# Antibody Fv variants against a DUF2190 family protein

The surface that this antibody Fv covers on its target, a DUF2190 family protein, consists mostly of loops, with a few residues from the adjoining strands. It is rich in threonine, serine and alanine, while proline and valine supply small nonpolar patches.

Target sequence: MKNSIQRGHSLAIIAAAAVESGQLVVAGRMVGVAGADADAGDRVEIHLEGVYELTKTPTQAWSVGALVYAVPATGVLTTAASGNVLVGVAVEATVNPSATGIVRLNGSFSPAAA

Starting design: VH: QVQLQESGPGLVKPSETLSLTCTVSGFSISLDPWHWVRQAPGKGLEWLGVIYTDGGTHYNTPFTSRLTISVDTSKNQFSLKLSSVTAADTAVYYCAREYQLGLGHWGQGTLVTVSS VL: EIVLTQSPDFQSVTPKEKVTITCRASQSVKRFFHWYQQKPDQSPKLLIKHATILDSGIPSRFSGSGSGTDFTLTINSLEAEDAATYYCQQDFSEPWTFGQGTKLEIK

Co-folded model of the target and the binder:
């Protein structure tokens, strides 16, 4: 196709703050996992799809298929939707408590908060 | 804006069931976890339990046999039932919303007195 | 269950002074730790979430620090409206627990 630029599974962005490889990054309505370390102001590739182990709210037990959101200020995952950014779905159940959860990123954009 | 309002009887007889409803306005109750917290007169805060977005409930240990938290999405309400009450259950009862992190929105509280 | 112990239980303070309230957890809660303010006959109000983040609308004279087991709430220049009871709270492990409270009064 003449108008194709790239596949879009990952995108380069300018890091708003220092990031570490494997960190969940929230950039406006985009959510992705950083592929490398980067300083603020540097270019970093974020992966918008895939299955990742990420930090979650410890006092939540997730069911498989539960919608998962990120708290924008911290990147902590939660099943609570309000004020948070949709990232994908839980692909494994978690117990309460648990420090991490396994999430498949949806590869799409989060809708505006209500 | 989100607002929470507790409602229910202020006086309950011993051994009966305390029943409270929290009415939520400004946002859909199905999108966040919702909590009940109580405070005996002159005492500190005590967490009672939570209902998560998937309908799952977790209760503080002393209450596991007596407490039920439920949600009615059609009325945008969630409820507390505490069975077999005693004078030790006299407290101000708060409903609260877990918003992002922590309990960011609270109802005004309602005093429930357990007395013969 | 994780026990939160605040210090002091009570403090009488002069306006414009710096006030420090501490809270110690019986085991690590990492940063899943919050501070609340409760004025007489009012509901608790979230001040600081996730140990260090001010909630929306909270004055910048409030700050929080700590991680793990030792946490501090600081009011850098006390104002008269800050007279209240302050509670720490953890949501790292159920049951969620609160500290016993610290009551601040104005001299």
């Amino acid at each position: 196709m003449k108008n194709s630029i790239q596949r879009g599974h990952s995108l380069a962005i300018i890091a708003a703050a220092a990031v570490e490889s494997g960190q969940l990054v929230v950039a406006g309505r985009m959510v992705g996992v950083a592929g490398a370390d980067a300083d603020a102001g540097d270019r970093v590739e974020i992966h918008l799809e895939g299955v990742y182990e990420l930090t979650k709210t410890p006092t939540q037990a997730w069911s498989v298929g539960a919608l998962v959101y990120a708290v924008p200020a911290t990147g902590v995952l939660t099943t609570a939707a309000s004020g948070n950014v949709l990232v994908g779905v839980a692909v494994e159940a978690t117990v309460n408590p648990s420090a991490t959860g396994i999430v498949r990123l949806n590869g799409s954009f989060s809708p505006a908060a209500a | 804006q989100v607002q929470l309002q507790e409602s229910g009887p202020g006086l309950v007889k011993p051994s009966e069931t305390l029943s409270l409803t929290c009415t939520v306005s400004g946002f859909s109750i199905s999108l966040d976890p919702w909590h009940w917290v109580r405070q005996a007169p002159g005492k500190g805060l005590e967490w009672l339990g939570v209902i998560y977005t998937d309908g799952g409930t977790h209760y503080n240990t002393p209450f596991t046999s007596r407490l039920t938290i439920s949600v009615d999405t059609s009325k945008n309400q969630f409820s507390l039932k505490l069975s077999s009450v005693t004078a030790a259950d006299t407290a101000v009862y708060y409903c609260a919303r877990e918003y992002q992190l922590g309990l960011g929105h609270w109802g005004q509280g309602t005093l429930v007195t357990v007395s013969s | 269950e994780i026990v939160l112990t605040q210090s002091p239980d009570f403090q009488s303070v002069t306006p414009k002074e710096k006030v420090t309230i501490t809270c110690r957890a019986s085991q690590s809660v990492k940063r899943f730790f919050h501070w609340y303010q409760q004025k007489p006959d009012q509901s608790p109000k979230l001040l600081i979430k996730h140990a260090t983040i001010l909630d929306s609308g909270i004055p910048s004279r409030f700050s929080g620090s700590g991680s793990g087991t030792d946490f501090t709430l600081t009011i850098n220049s006390l104002e008269a409206e800050d007279a209240a009871t302050y509670y720490c709270q953890q949501d790292f492990s159920e049951p969620w627990t609160f500290g016993q409270g610290t009551k601040l009064e104005i001299k």

Nothing here has been tested in an assay: the structures and all effects on binding are computed predictions. Residues are numbered sequentially along each chain, not by an antibody scheme, and binder residues are labelled VH or VL.

In the starting design, CDR-H1 and CDR-H3 gather around the target loop from Ala81 to Gly83, and CDR-H3 also reaches target Val71 and Thr74. CDR-H2 meets target Thr59, Gln60 and Asn96. VL lies against target Pro58, Thr59, Thr74, Val76 and Asn96.

## Round 1: VL F32T

With VL F32T in place, predicted binding falls sharply. VL Phe32, in CDR-L1, rests against target Pro58 and Val76, whereas the threonine variant cannot be placed reliably on the target. A small, partly polar side chain probably cannot cover this nonpolar patch as the ring does. The starting design stays.

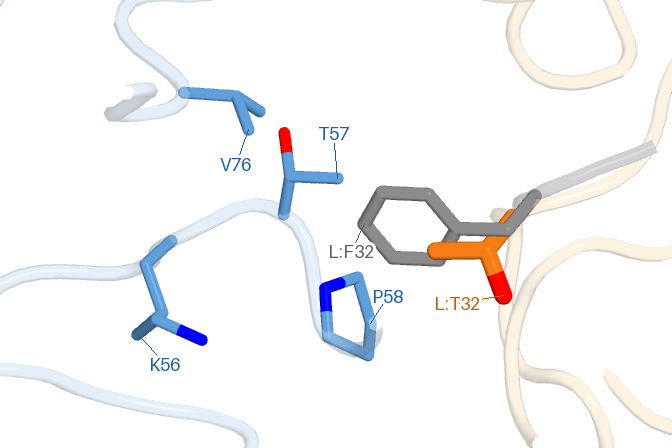
VL F32T beside target Lys56, Thr57, Pro58 and Val76, with the old side chain in gray, the new one in orange and target residues in blue. Here and below, any dashes link polar atoms that lie close in one sampled model; a bond that most other predictions lack is treated as absent in the text.

## Round 2: VH L31I

The VH L31I variant is one to drop, as it is predicted to bind the target worse. VH Leu31, in CDR-H1, forms a backbone-to-backbone hydrogen bond with target Ala81. With isoleucine, the binding geometry is uncertain. Isoleucine has the same backbone groups, so the old contact does not explain the loss, although branching close to the main chain may disturb the loop.

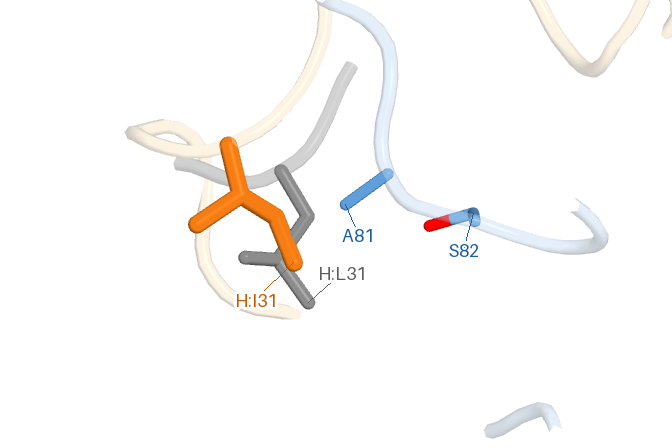
VH L31I with target Ala81 and Ser82.

## Round 3: VH D32Y

According to the prediction, the VH D32Y variant binds the target far worse than the best design so far. VH Asp32, in CDR-H1, hydrogen-bonds to target Ser82, a natural pairing of carboxylate and hydroxyl. The tyrosine variant has no dependable bound structure. Its large neutral ring probably fits poorly where a short acceptor sits, and the edit is discarded.

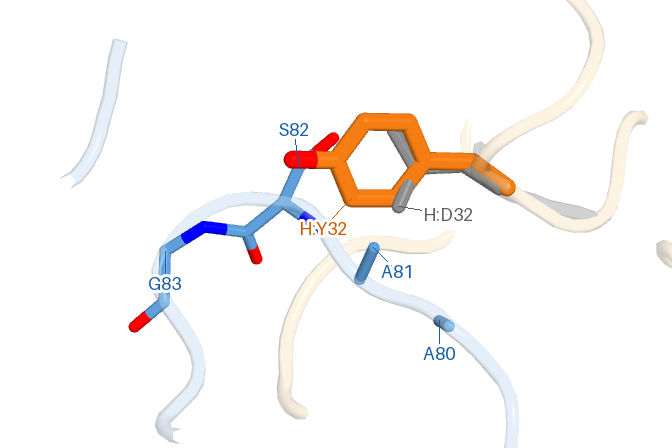
VH D32Y, laid onto the earlier design's pose, with target Ala80, Ala81, Ser82 and Gly83.

## Round 4: VH T53N

VH T53N is expected to make the Fv a looser binder than the best design so far. VH Thr53, in CDR-H2, only grazes target Thr79, and the position of the asparagine is unresolved. So faint a contact does not account for the decline. Threonine is retained.

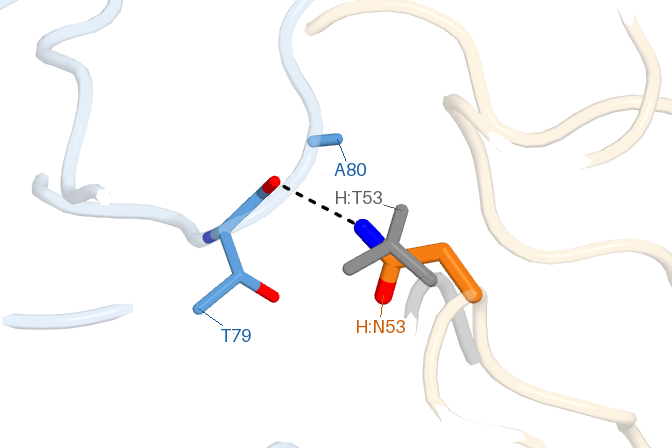
VH T53N near target Thr79 and Ala80.

## Round 5: VH L31I and VH Y99H

The variant carrying VH L31I and VH Y99H is predicted to bind much less avidly than the best design so far. Before the edits, VH Leu31 bonds to the backbone of target Ala81, and VH Tyr99 in CDR-H3 lies over target Ser82 and Gly83. Afterwards, the complex is too uncertain to assign contacts. The loss exceeds that of L31I alone, suggesting that the smaller, more polar histidine ring adds a cost. Neither edit is kept.

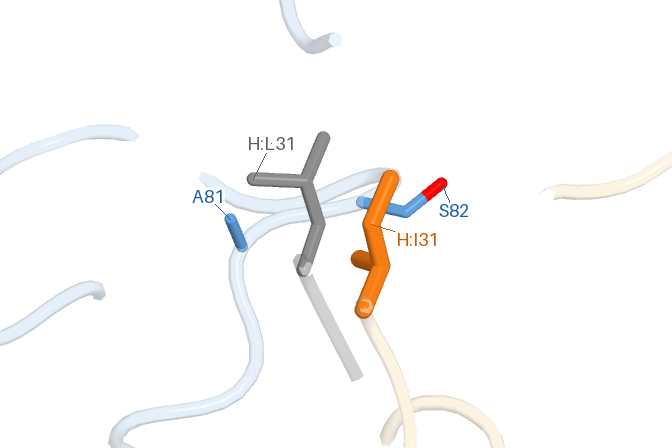
The VH L31I edit of this pair, with target Ala81 and Ser82.

## Round 6: VL E94S

With VL E94S in place, computed binding rises. VL Glu94, in CDR-L3, presses on target Thr59 and hydrogen-bonds to target Asn96. Serine only brushes these residues, and VH His58 also loses its packing on target Asn96.

The contacts alone do not explain the gain. One possibility is that holding a long, charged side chain against this neutral patch costs more in lost hydration than its hydrogen bond returns. E94S is carried forward.

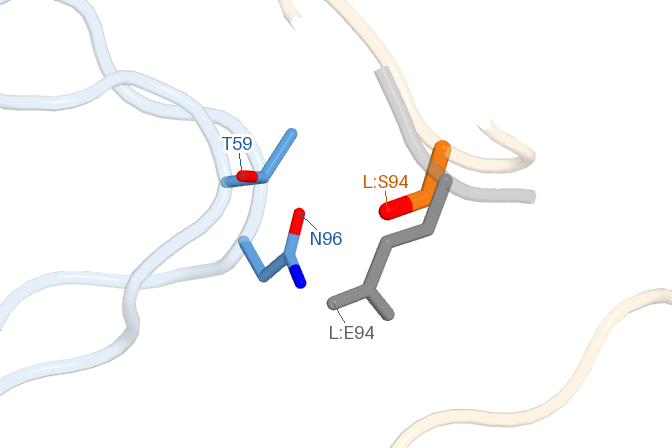
VL E94S with target Thr59 and Asn96.

## Round 7: VH D32H

The VH D32H variant is dropped, with far worse predicted binding. In the best design so far, VH Asp32 hydrogen-bonds to the side chain and backbone of target Ser82. Histidine instead lies against target Ala80 and Ser82 and bonds to the backbone of Ala81 and Ser82.

Contacts appear elsewhere, including a bond from VH Asp54 to target Ser63. However, VH Arg97 loses its bond to target Ser82, and VH Leu31 its packing on target Ala81. The new contacts apparently cannot make up for a disrupted network around Ser82.

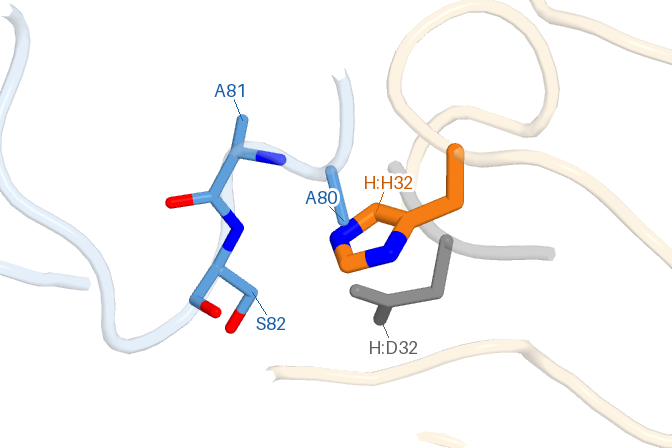
VH D32H with target Ala80, Ala81 and Ser82.

## Round 8: VH P33D and VL S93D

According to the prediction, the variant with VH P33D and VL S93D binds better than the best design so far. In CDR-H1, VH Pro33 leans on target Ala80, while the aspartate replacing it hydrogen-bonds to target Gln60, whose amide suits a carboxylate. In CDR-L3, VL Ser93 skims target Thr59, and VL Asp93 remains marginal, near target Thr59 and Pro97.

VH Tyr52 also gains packing on target Thr59, and VH Leu101 on target Thr74. The Gln60 bond is a plausible contributor, but neither edit is tested alone. Both are carried forward.

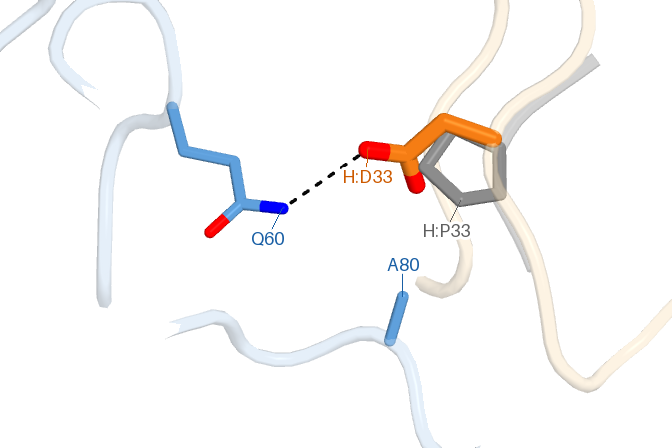
VH P33D with target Gln60 and Ala80.

## Round 9: VL F92L

VL F92L is expected to make the binder neither tighter nor looser. VL Phe92, in CDR-L3, sits against target Pro58, while leucine makes only glancing contact with target Pro58, Thr59 and Pro97. Close aromatic packing here seems to add little. The best design so far keeps phenylalanine.

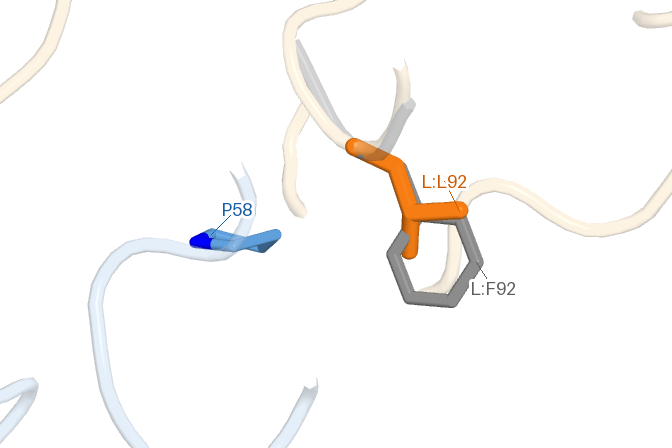
VL F92L beside target Pro58.

## Round 10: VH Y52F

The VH Y52F variant is predicted to bind about as well as the best design so far. VH Tyr52, in CDR-H2, covers target Thr59 and Gln60 and hydrogen-bonds to target Asn96 and the Thr59 backbone. Phenylalanine preserves the packing without those bonds, which suggests that the hydroxyl gains little by exchanging water for the target. The edit is not adopted.

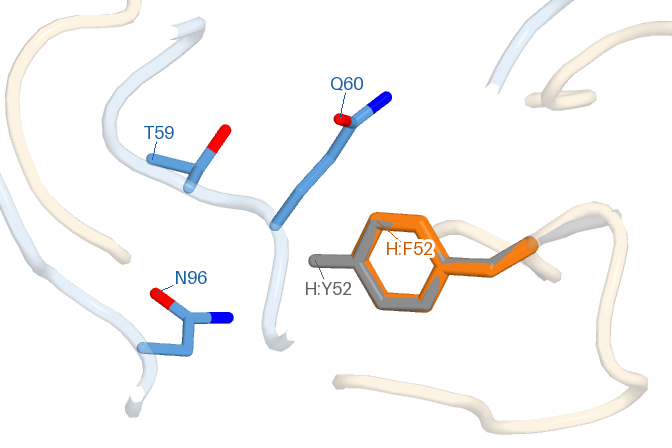
VH Y52F with target Thr59, Gln60 and Asn96.

## Round 11: VH Y99L

With VH Y99L in place, modelled binding falls. VH Tyr99 spans target Ser82 and Gly83, but leucine reaches only Ser82. Nearby, VH Leu101 shifts from target Val71 and Thr74 to Val76. Tyrosine may help to seat CDR-H3 as a whole, beyond making its own contacts, and it stays.

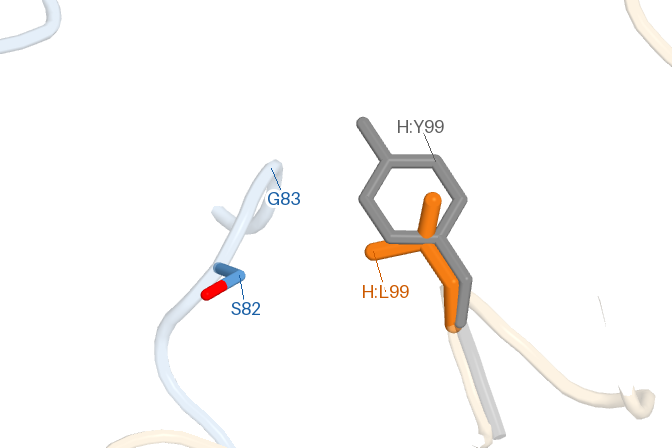
VH Y99L with target Ser82 and Gly83.

## Round 12: VH H58N

The VH H58N variant brings no predicted gain or loss. At this stage VH His58, in CDR-H2, has only slight contact with target Asn96, and the same is true of asparagine. Exchanging polar side chains at the fringe of the interface appears to matter little. Histidine remains.

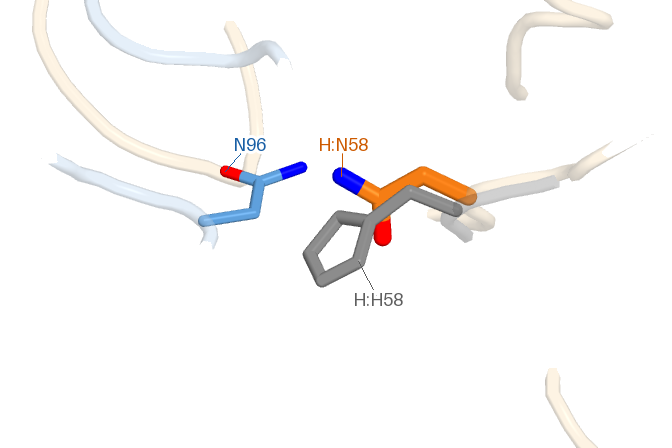
VH H58N near target Asn96.

## Round 13: VH L31E and VH Q100T

According to the prediction, the variant with VH L31E and VH Q100T binds worse than the best design so far. VH Glu31 keeps the backbone bond to target Ala81 but lacks leucine's packing there. In CDR-H3, VH Gln100 lies against target Val71 and Gly83 and bonds to the Gly83 backbone, whereas the shorter threonine retains only the Gly83 packing.

VH Tyr99 trades its contact with target Gly83 for a backbone bond to target Asn84, and VL Phe92 comes away from target Pro58. Lost nonpolar contact at VH 31 or lost reach at VH 100 could be responsible. Both edits are left out.

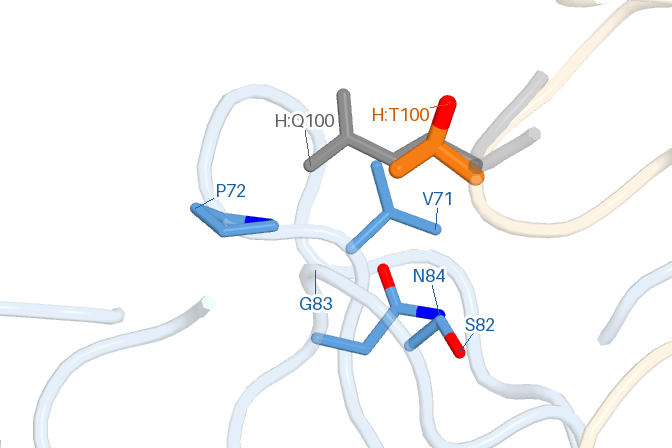
VH Q100T with target Val71, Pro72, Ser82, Gly83 and Asn84.

## Round 14: VL W96S

VL W96S is expected to make the Fv a tighter binder than the best design so far. VL Trp96, in CDR-L3, hydrogen-bonds to target Thr59, while serine has no lasting contact with the target.

The new contacts are in VH: Asp32 bonds to the backbone of target Ser82, Asp54 bonds to target Ser63, and Tyr52 moves its packing from target Thr59 to Ala61. Meanwhile VH Tyr99 loses target Gly83, and VH Leu101 loses target Val71. Removing the bulky indole may let the VH loops settle more favorably. W96S is carried forward.

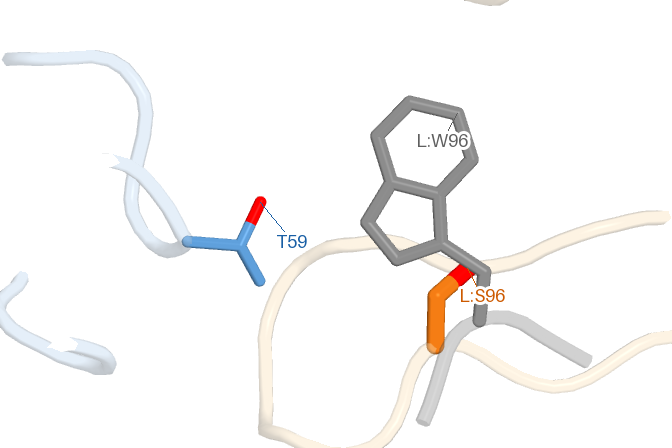
VL W96S with target Thr59.

## Round 15: VH Y99F

The VH Y99F variant is predicted to bind less avidly than the best design so far. VH Tyr99 now rests on target Ser82 and makes a backbone hydrogen bond to target Asn84. Phenylalanine covers target Ser82 and Gly83 but lacks that bond. VH Gln100 also loses its bond to target Asn84, and VH Asp32 its bond to the target Ser82 backbone.

A ring alone thus seems insufficient. The hydroxyl may support the surrounding network indirectly, which would also fit the leucine and histidine results. Tyrosine is retained.

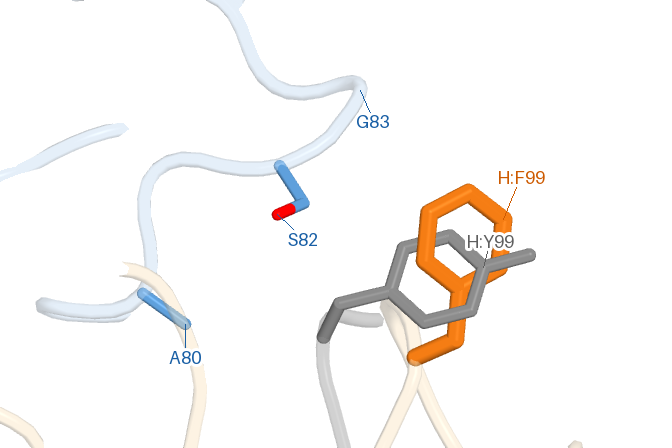
VH Y99F with target Ala80, Ser82 and Gly83.

## Round 16: VH D32H

With VH D32H placed in the updated design, predicted binding falls steeply. VH Asp32 engages the side chain and backbone of target Ser82, and this time the histidine variant yields no trustworthy arrangement on the target. As in rounds 3 and 7, a ring appears unable to replace the compact carboxylate, so aspartate stays.

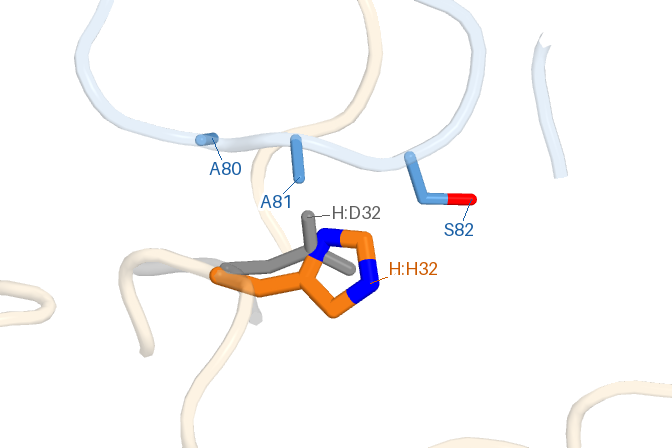
VH D32H beside target Ala80, Ala81 and Ser82.

## Round 17: VL F92M

The VL F92M variant shows no gain and no loss in computed binding. Methionine lies against target Pro58, as VL Phe92 does. Together with the leucine result, this suggests that the position accepts nonpolar side chains of several shapes. The edit is not carried forward.

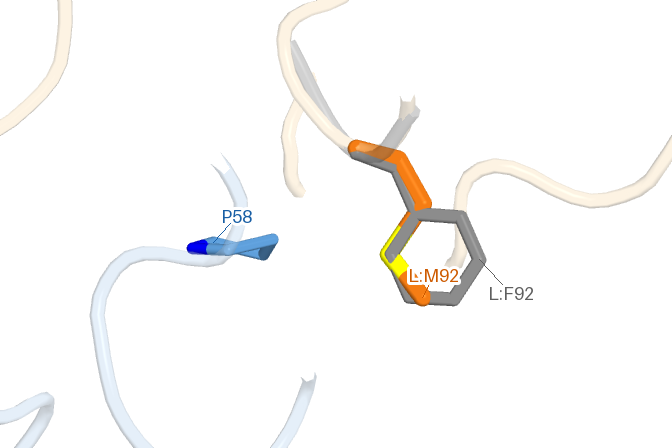
VL F92M beside target Pro58.

## Round 18: VH L31R and VH H58N

According to the prediction, the variant with VH L31R and VH H58N binds worse than the best design so far. VH Arg31 keeps leucine's backbone bond and packing with target Ala81. VH His58 now sits against target Asn96, which asparagine hardly reaches, and VH Tyr52 loses contact with target Ala61.

The neutral result for H58N in round 12 casts suspicion on the charged arginine. However, histidine makes less contact in that earlier design, so the cause remains open. Neither edit is kept.

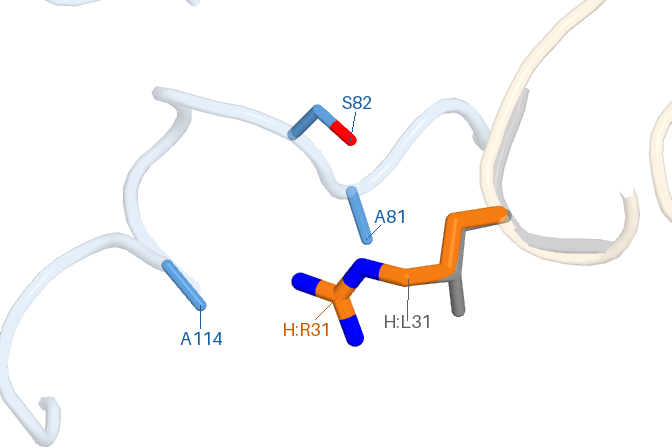
VH L31R with target Ala81, Ser82 and Ala114.

## The best design and what the target favors

The best design overall comes from round 14 and carries VH P33D, VL S93D, VL E94S and VL W96S. It is predicted to bind far better than the start, and its interface is modelled with confidence.

Final design: VH: QVQLQESGPGLVKPSETLSLTCTVSGFSISLDDWHWVRQAPGKGLEWLGVIYTDGGTHYNTPFTSRLTISVDTSKNQFSLKLSSVTAADTAVYYCAREYQLGLGHWGQGTLVTVSS VL: EIVLTQSPDFQSVTPKEKVTITCRASQSVKRFFHWYQQKPDQSPKLLIKHATILDSGIPSRFSGSGSGTDFTLTINSLEAEDAATYYCQQDFDSPSTFGQGTKLEIK

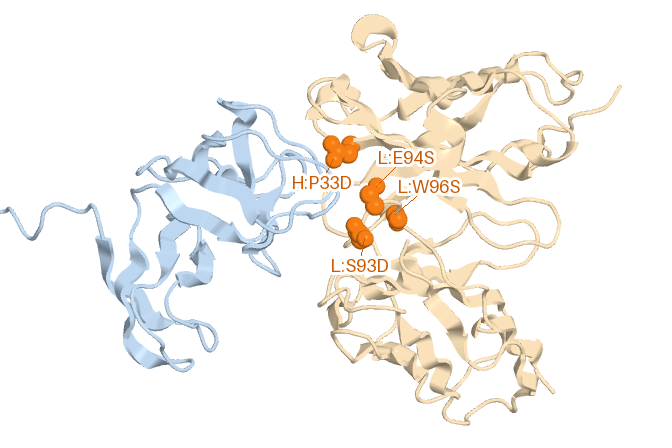
The whole final complex, with the target in pale blue, the binder in pale orange and the side chains that differ from the start as orange spheres.

The predictions favor a precise polar network around the target loop from Ala81 to Asn84. At its center, target Ser82 is held by the short carboxylate of VH Asp32, with VH Arg97, Phe27 and Tyr99 alongside. Leucine is favored at VH 31 and tyrosine at VH 99, even over close relatives. VH Gln100 has the reach to bond to target Gly83 and Asn84, though it is never edited alone.

On the nonpolar patch, the predictions favor the large ring of VL Phe32 against target Pro58 and Val76, with VH Leu101 nearby. VL 92 accepts phenylalanine, leucine or methionine, and VH 52 either tyrosine or phenylalanine. Small serines are preferred at VL 94 and 96, and aspartates at VH 33 and VL 93 are favored as a pair, the former bonding to target Gln60.

By the same predictions, the things to avoid are rings at VH 32, a small polar residue at VL 32, asparagine at VH 53, replacements for VH Leu31 or Tyr99, and a return to glutamate at VL 94 or tryptophan at VL 96, even though those longer side chains hydrogen-bond to the target.